Scientist: The target is a phosphodiesterase from the Telluria group, possibly just one domain of it, and the binder is an antibody Fv.

The target sequence: MRLSLHCVGGFTGPAGAQTRDVDVDSLPAAKGTRVRGLVQALDLAQLPPTLLKPRPQSWDFTYTLTIDDGTPRQVRFHLDAAPPALRELVEFIERT

The starting design: VH: QVQLVQSGAEVKKPGASVKVSCKAFGYTFTRHYTHWVRQAPGQGLEWVGWIFPMNGETNYAQKFQGRVTMTRDTSISTAYMELSRLRSDDTAVYYCARERVGGLDLDIWGQGTMVTVSS VL: DIQMTQSPSSVSASVGDRVTIACRASESIGDDVNWYQQRPGKAPQLLIYAASDLHSGVPSRFSGSGSGTDFTLTINSLQPEDFATYYCQQYWSLSTTFGGGTKLEIK

What kind of site does the antibody face?

Colleague: A mostly helical surface, where charged side chains lie among small and hydrophobic ones. The structures and the effects on binding are all computed estimates, with no experimental test behind them. Numbering runs sequentially along each chain, without an antibody scheme, and I label the binder's residues heavy or light.

Scientist: Take heavy G102→V, in CDR-H3. The glycine's backbone hydrogen-bonds to target R95. How does this variant stack up against the starting design?

Colleague: Far ahead of it in predicted binding. The hydrogen bond goes, but the valine rests against target E88, E91, F92 and R95. Elsewhere, heavy L104 reaches target K31 and light L94 reaches target T33, while heavy E99 loses its packing against target R34. The valine probably fills space that glycine leaves empty, covering an aromatic ring and the carbon stems of charged side chains. This becomes the working design.

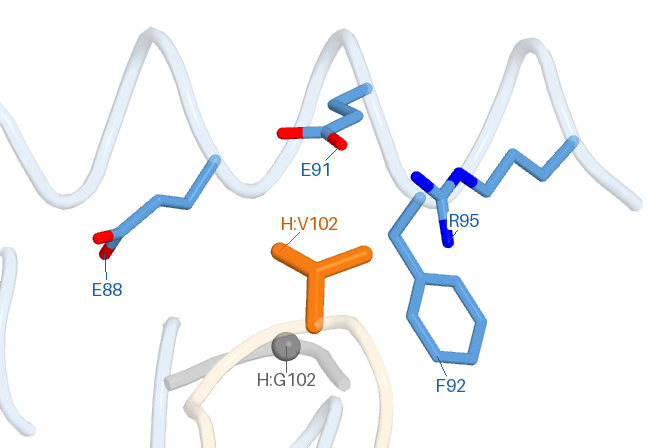
Heavy G102→V, with the old residue in gray, the new one in orange, and target E88, E91, F92 and R95 in blue. In every panel, a dashed line is a polar contact in that particular model; the text goes by what most predictions agree on, which may be fewer bonds.

Scientist: Light W92, in CDR-L3, lies against target P28. Compared with the working design, does light W92→Y improve binding?

Colleague: No, predicted binding is on a par. Tyrosine meets the same proline, which sits in a loop. Aromatic faces pair well with proline rings, and apparently either will serve here. The tryptophan stays.

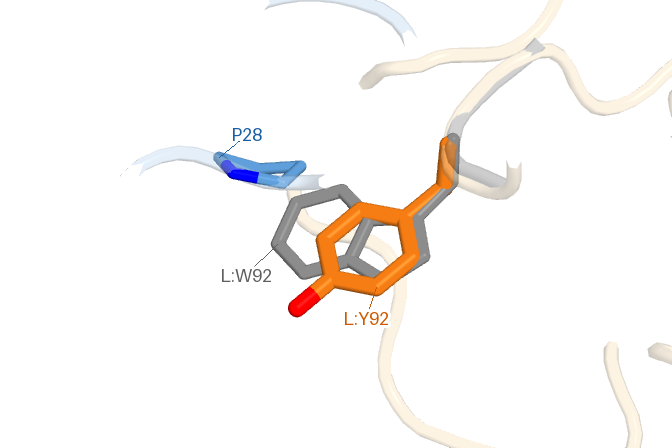
Light W92→Y beside target P28.

Scientist: Light D32, in CDR-L1, forms a salt bridge with target K31. Is the light D32→S variant a stronger binder?

Colleague: No, it's predicted to be far weaker. Serine makes no lasting contact with the target. Heavy L104 gains contact with target F92, and light W92 gains a backbone hydrogen bond to target A30, but these don't compensate. The likely cost is the lost charge pair, since a short, neutral side chain cannot balance the lysine. The aspartate is kept.

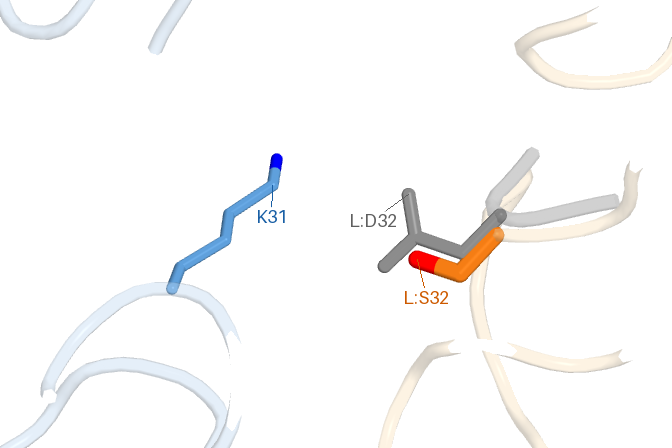
Light D32→S with target K31.

Scientist: Light T96, in CDR-L3, has no consistent contact with the target. What does light T96→F do to affinity?

Colleague: It raises the predicted affinity. The ring only grazes target A30 and R34. Meanwhile, heavy M54 gains contact with target L44 and heavy E99 settles against target R34 again, though light L94 lets go of target T33. So light a touch hardly explains the gain, but the larger side chain may support the neighboring loops. The edit joins the working design.

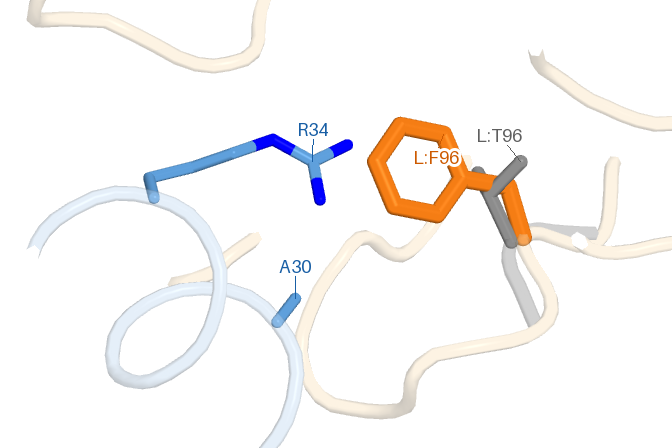
Light T96→F near target A30 and R34.

Scientist: Heavy E99, in CDR-H3, lies along target R34 and forms a salt bridge with it. Is heavy E99→H deleterious to binding?

Colleague: Yes, severely so in the prediction. The variant has no reliably placed complex, so its contacts can't be read. Histidine is mostly neutral and presumably cannot replace a carboxylate as the arginine's partner. The working design keeps its glutamate.

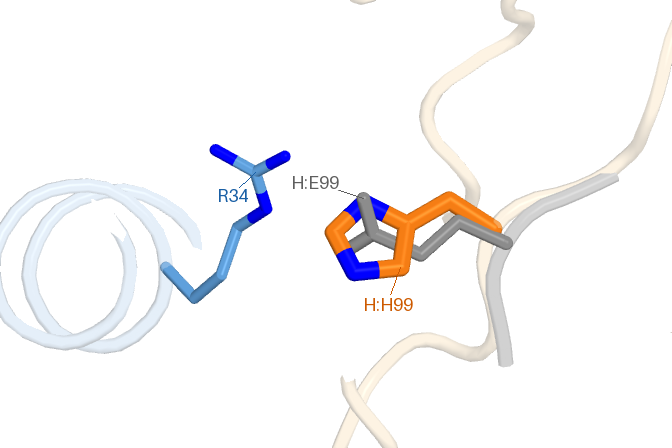
Heavy E99→H laid onto the earlier design's pose, with target R34.

Scientist: And how is binding affected by heavy E99→W, which replaces that same partner of target R34 with a large aromatic?

Colleague: Negatively, by a wide predicted margin, and again the antibody's placement is uncertain. Tryptophan can stack against arginine in other settings, but like histidine it removes the negative charge and adds a rigid ring. Together, the two results suggest that this spot needs the acid, so it stays.

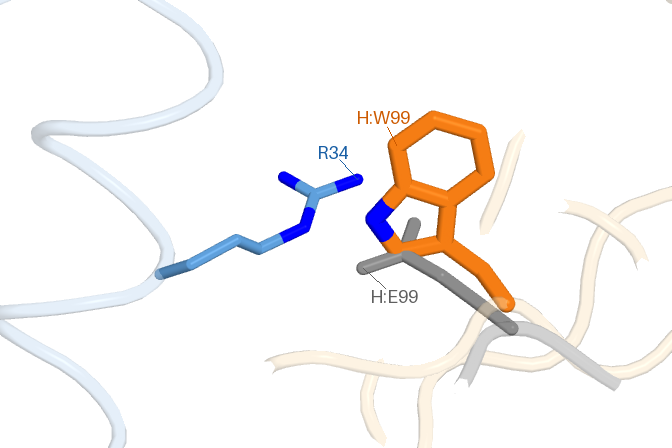
Heavy E99→W superimposed on the earlier design's pose, beside target R34.

Scientist: Heavy L104, also in CDR-H3, nestles against target A30, R34 and F92. Where does heavy L104→T stand against the working design?

Colleague: Far behind it in computed binding. No dependable binding arrangement emerges, so any explanation rests on the leucine's contacts. Leucine bridges parts of the target that are distant in sequence, and threonine is probably too short and polar to do that. Leucine is retained.

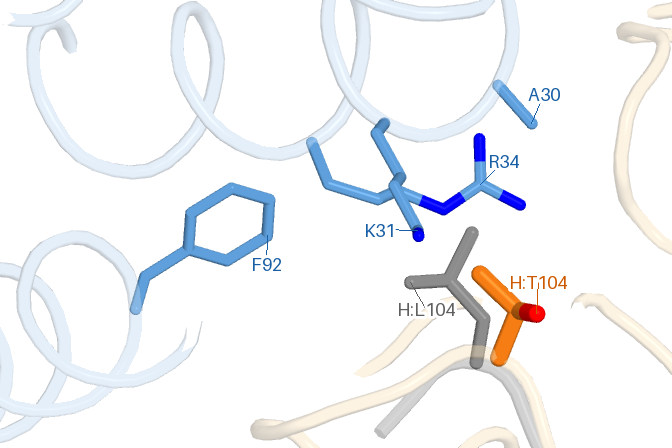
Heavy L104→T laid onto the earlier design's pose, among target A30, K31, R34 and F92.

Scientist: In CDR-H2, heavy F52 sits against target G37. Does binding improve with heavy F52→Y?

Colleague: Yes, modeled binding improves. Tyrosine keeps that contact and adds a hydrogen bond to the backbone of target G37, while light L94 regains target T33. A glycine leaves the helix backbone exposed, which plausibly suits a flat ring tipped with a hydroxyl. The edit is carried forward.

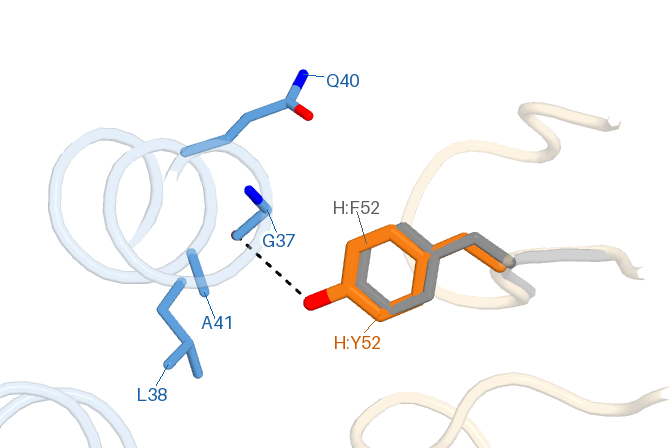
Heavy F52→Y with target G37, L38, Q40 and A41.

Scientist: In this working design, light W92 touches target P28, and its backbone hydrogen-bonds to the backbone of target A29 and A30. Does light W92→Y make a stronger binder here?

Colleague: No, it's expected to bind about as well. Tyrosine keeps the proline contact and the bond to target A30. The bond to target A29 drops out, as does light L94's contact with target T33, seemingly at little cost. The working design is unchanged.

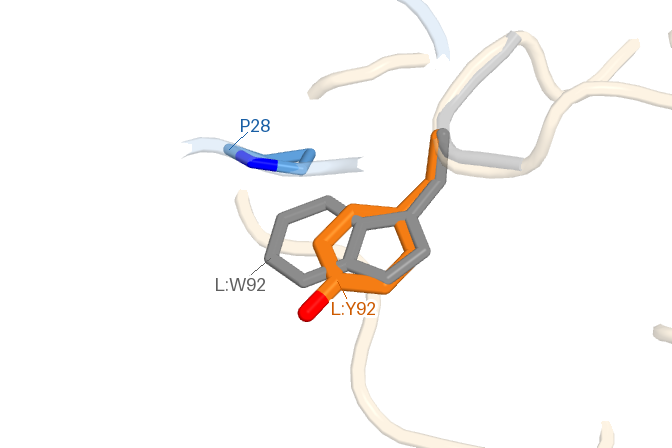
Light W92→Y next to target P28.

Scientist: Light F96 just brushes target A30 and R34. What happens to affinity with light F96→R?

Colleague: The predicted affinity falls. The new arginine puts a positive charge close to target R34, so repulsion is the likely cause. Heavy W50 also loses its packing against target T33, and heavy N55 against target Q40. Even a position with little direct contact can be sensitive to nearby charge. Phenylalanine stays.

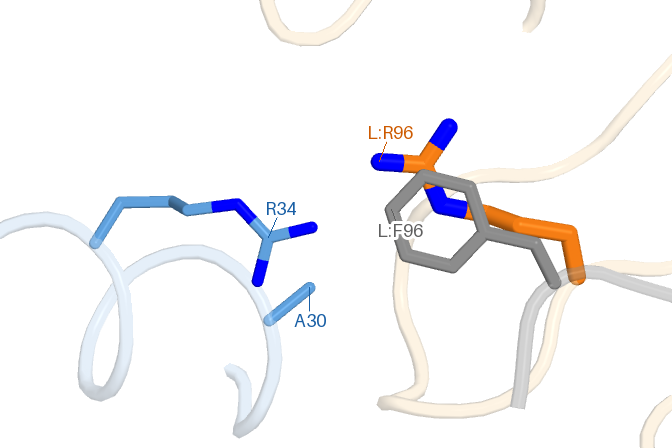
Light F96→R with target A30 and R34.

Scientist: Heavy G103, in CDR-H3, makes only glancing contact with target R95. Is heavy G103→T deleterious?

Colleague: No, it's predicted to be advantageous. Threonine also only skims target R95, and some packing is lost: heavy N55 with target Q40, heavy E99 with target R34, and heavy V102 with target R95. The contacts don't explain the gain. Replacing glycine might stiffen the loop, but that is conjecture. The working design takes on the threonine.

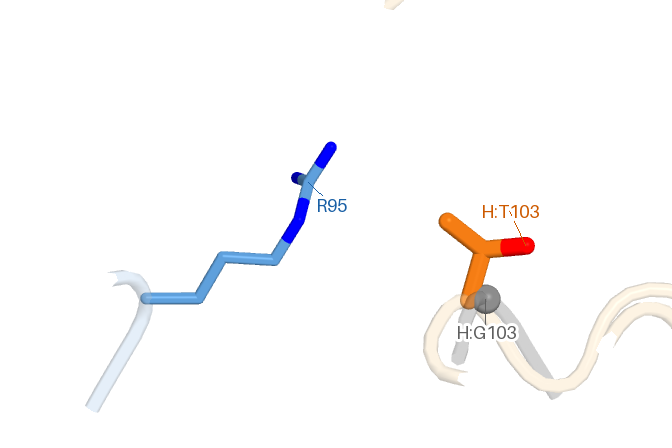
Heavy G103→T beside target R95.

Scientist: Heavy T34, in CDR-H1, makes no regular contact with the target. How is binding affected by heavy T34→I?

Colleague: It isn't, really, according to the prediction. Isoleucine doesn't engage the target either, though heavy W50 picks up contact with target R34. The position probably lies too far from the interface for this swap to matter, and threonine remains.

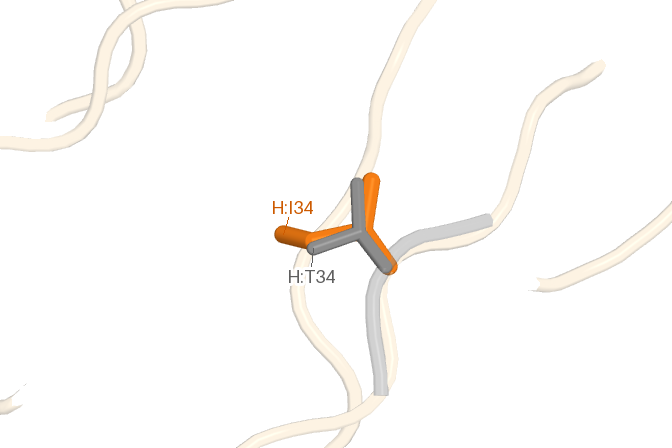
Heavy T34→I, with no target residue close enough to be drawn.

Scientist: Heavy V102 now rests against target E88, E91 and F92. How does heavy V102→Q stack up against the working design?

Colleague: Behind it in predicted binding. Glutamine hydrogen-bonds to the backbone of target E88 and still touches E91, but gives up the packing against target E88 and F92. Compact nonpolar coverage seems to be worth more here than a hydrogen bond, which also fits the comparison with glycine. Valine is kept.

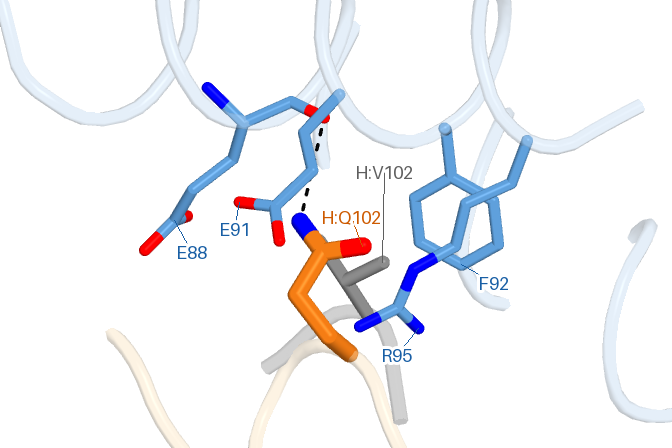
Heavy V102→Q among target E88, E91, F92 and R95.

Scientist: Heavy M54, in CDR-H2, lies across target Q40 and A41. Does the heavy M54→H variant show improved binding?

Colleague: No, computed binding is on a par. Histidine covers the same residues, which suggests that this patch accepts different chemistries of similar bulk. The working design keeps methionine.

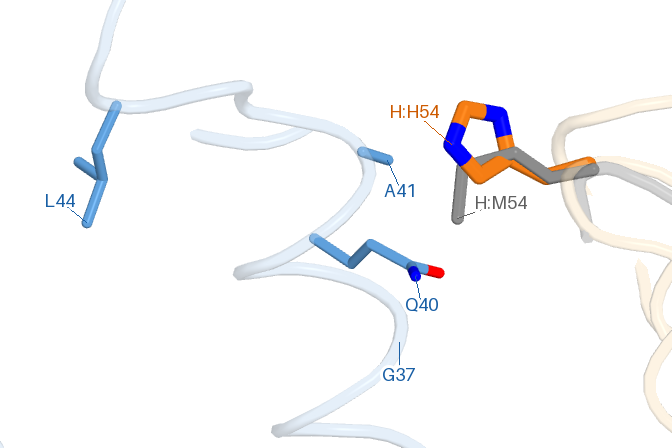
Heavy M54→H with target G37, Q40, A41 and L44.

Scientist: Light W92 still meets target P28, with backbone hydrogen bonds to target A29 and A30. With heavy T103 in place, is the light W92→Y variant a stronger binder?

Colleague: No, it's predicted to bind about as well. Tyrosine preserves both the proline contact and those hydrogen bonds. Backbone bonds need no particular side chain, and either ring can cover the proline, which probably explains why this swap is neutral in each background. Tryptophan remains.

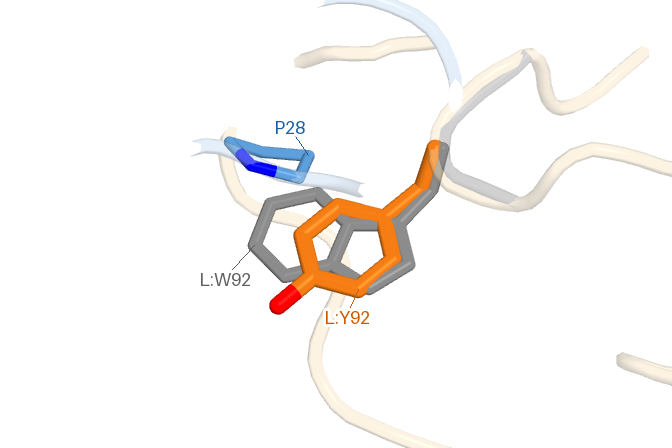
Light W92→Y against target P28.

Scientist: Which design comes out best overall?

Colleague: The one carrying heavy F52→Y/G102→V/G103→T and light T96→F. Its predicted binding is far better than the starting design's, and its interface is modeled with confidence.

Its sequence: VH: QVQLVQSGAEVKKPGASVKVSCKAFGYTFTRHYTHWVRQAPGQGLEWVGWIYPMNGETNYAQKFQGRVTMTRDTSISTAYMELSRLRSDDTAVYYCARERVVTLDLDIWGQGTMVTVSS VL: DIQMTQSPSSVSASVGDRVTIACRASESIGDDVNWYQQRPGKAPQLLIYAASDLHSGVPSRFSGSGSGTDFTLTINSLQPEDFATYYCQQYWSLSFTFGGGTKLEIK

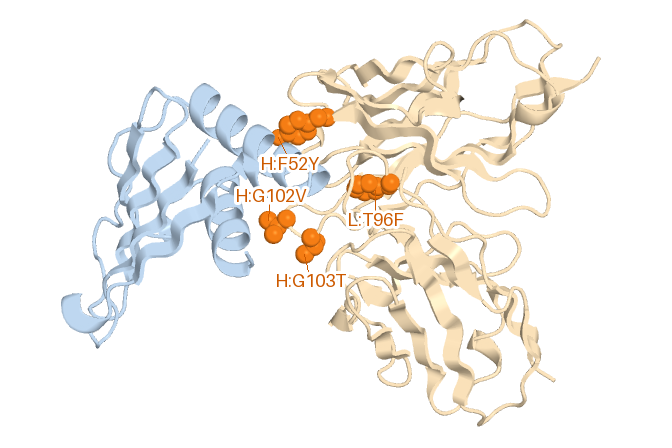
The whole final complex, with the target in pale blue, the binder in pale orange, and side chains that differ from the start as orange spheres.

Scientist: So what does this target want from a binder?

Colleague: The predictions favor acids opposite two of its basic residues, with heavy E99 facing target R34 and light D32 facing target K31. They also favor aliphatic side chains in CDR-H3, with heavy V102 on target E88, E91 and F92, and heavy L104 on target A30, K31 and R34.

At heavy position 52 they prefer tyrosine over target G37, although its hydrogen bond doesn't persist in the final model. Light F96 and heavy T103 are favored too, perhaps for indirect reasons. There is latitude for tryptophan or tyrosine at light 92, methionine or histidine at heavy 54, and threonine or isoleucine at heavy 34. Other contacts, including heavy R31's salt bridge with target E88 and heavy N55's hydrogen bond to target Q40, belong to the modeled interface, but no variant tests them directly.

The predictions argue against removing either acid, putting a positive charge at light 96 beside target R34, or trading the hydrophobic side chains at heavy 102 and 104 for polar ones, even when the trade offers a new hydrogen bond.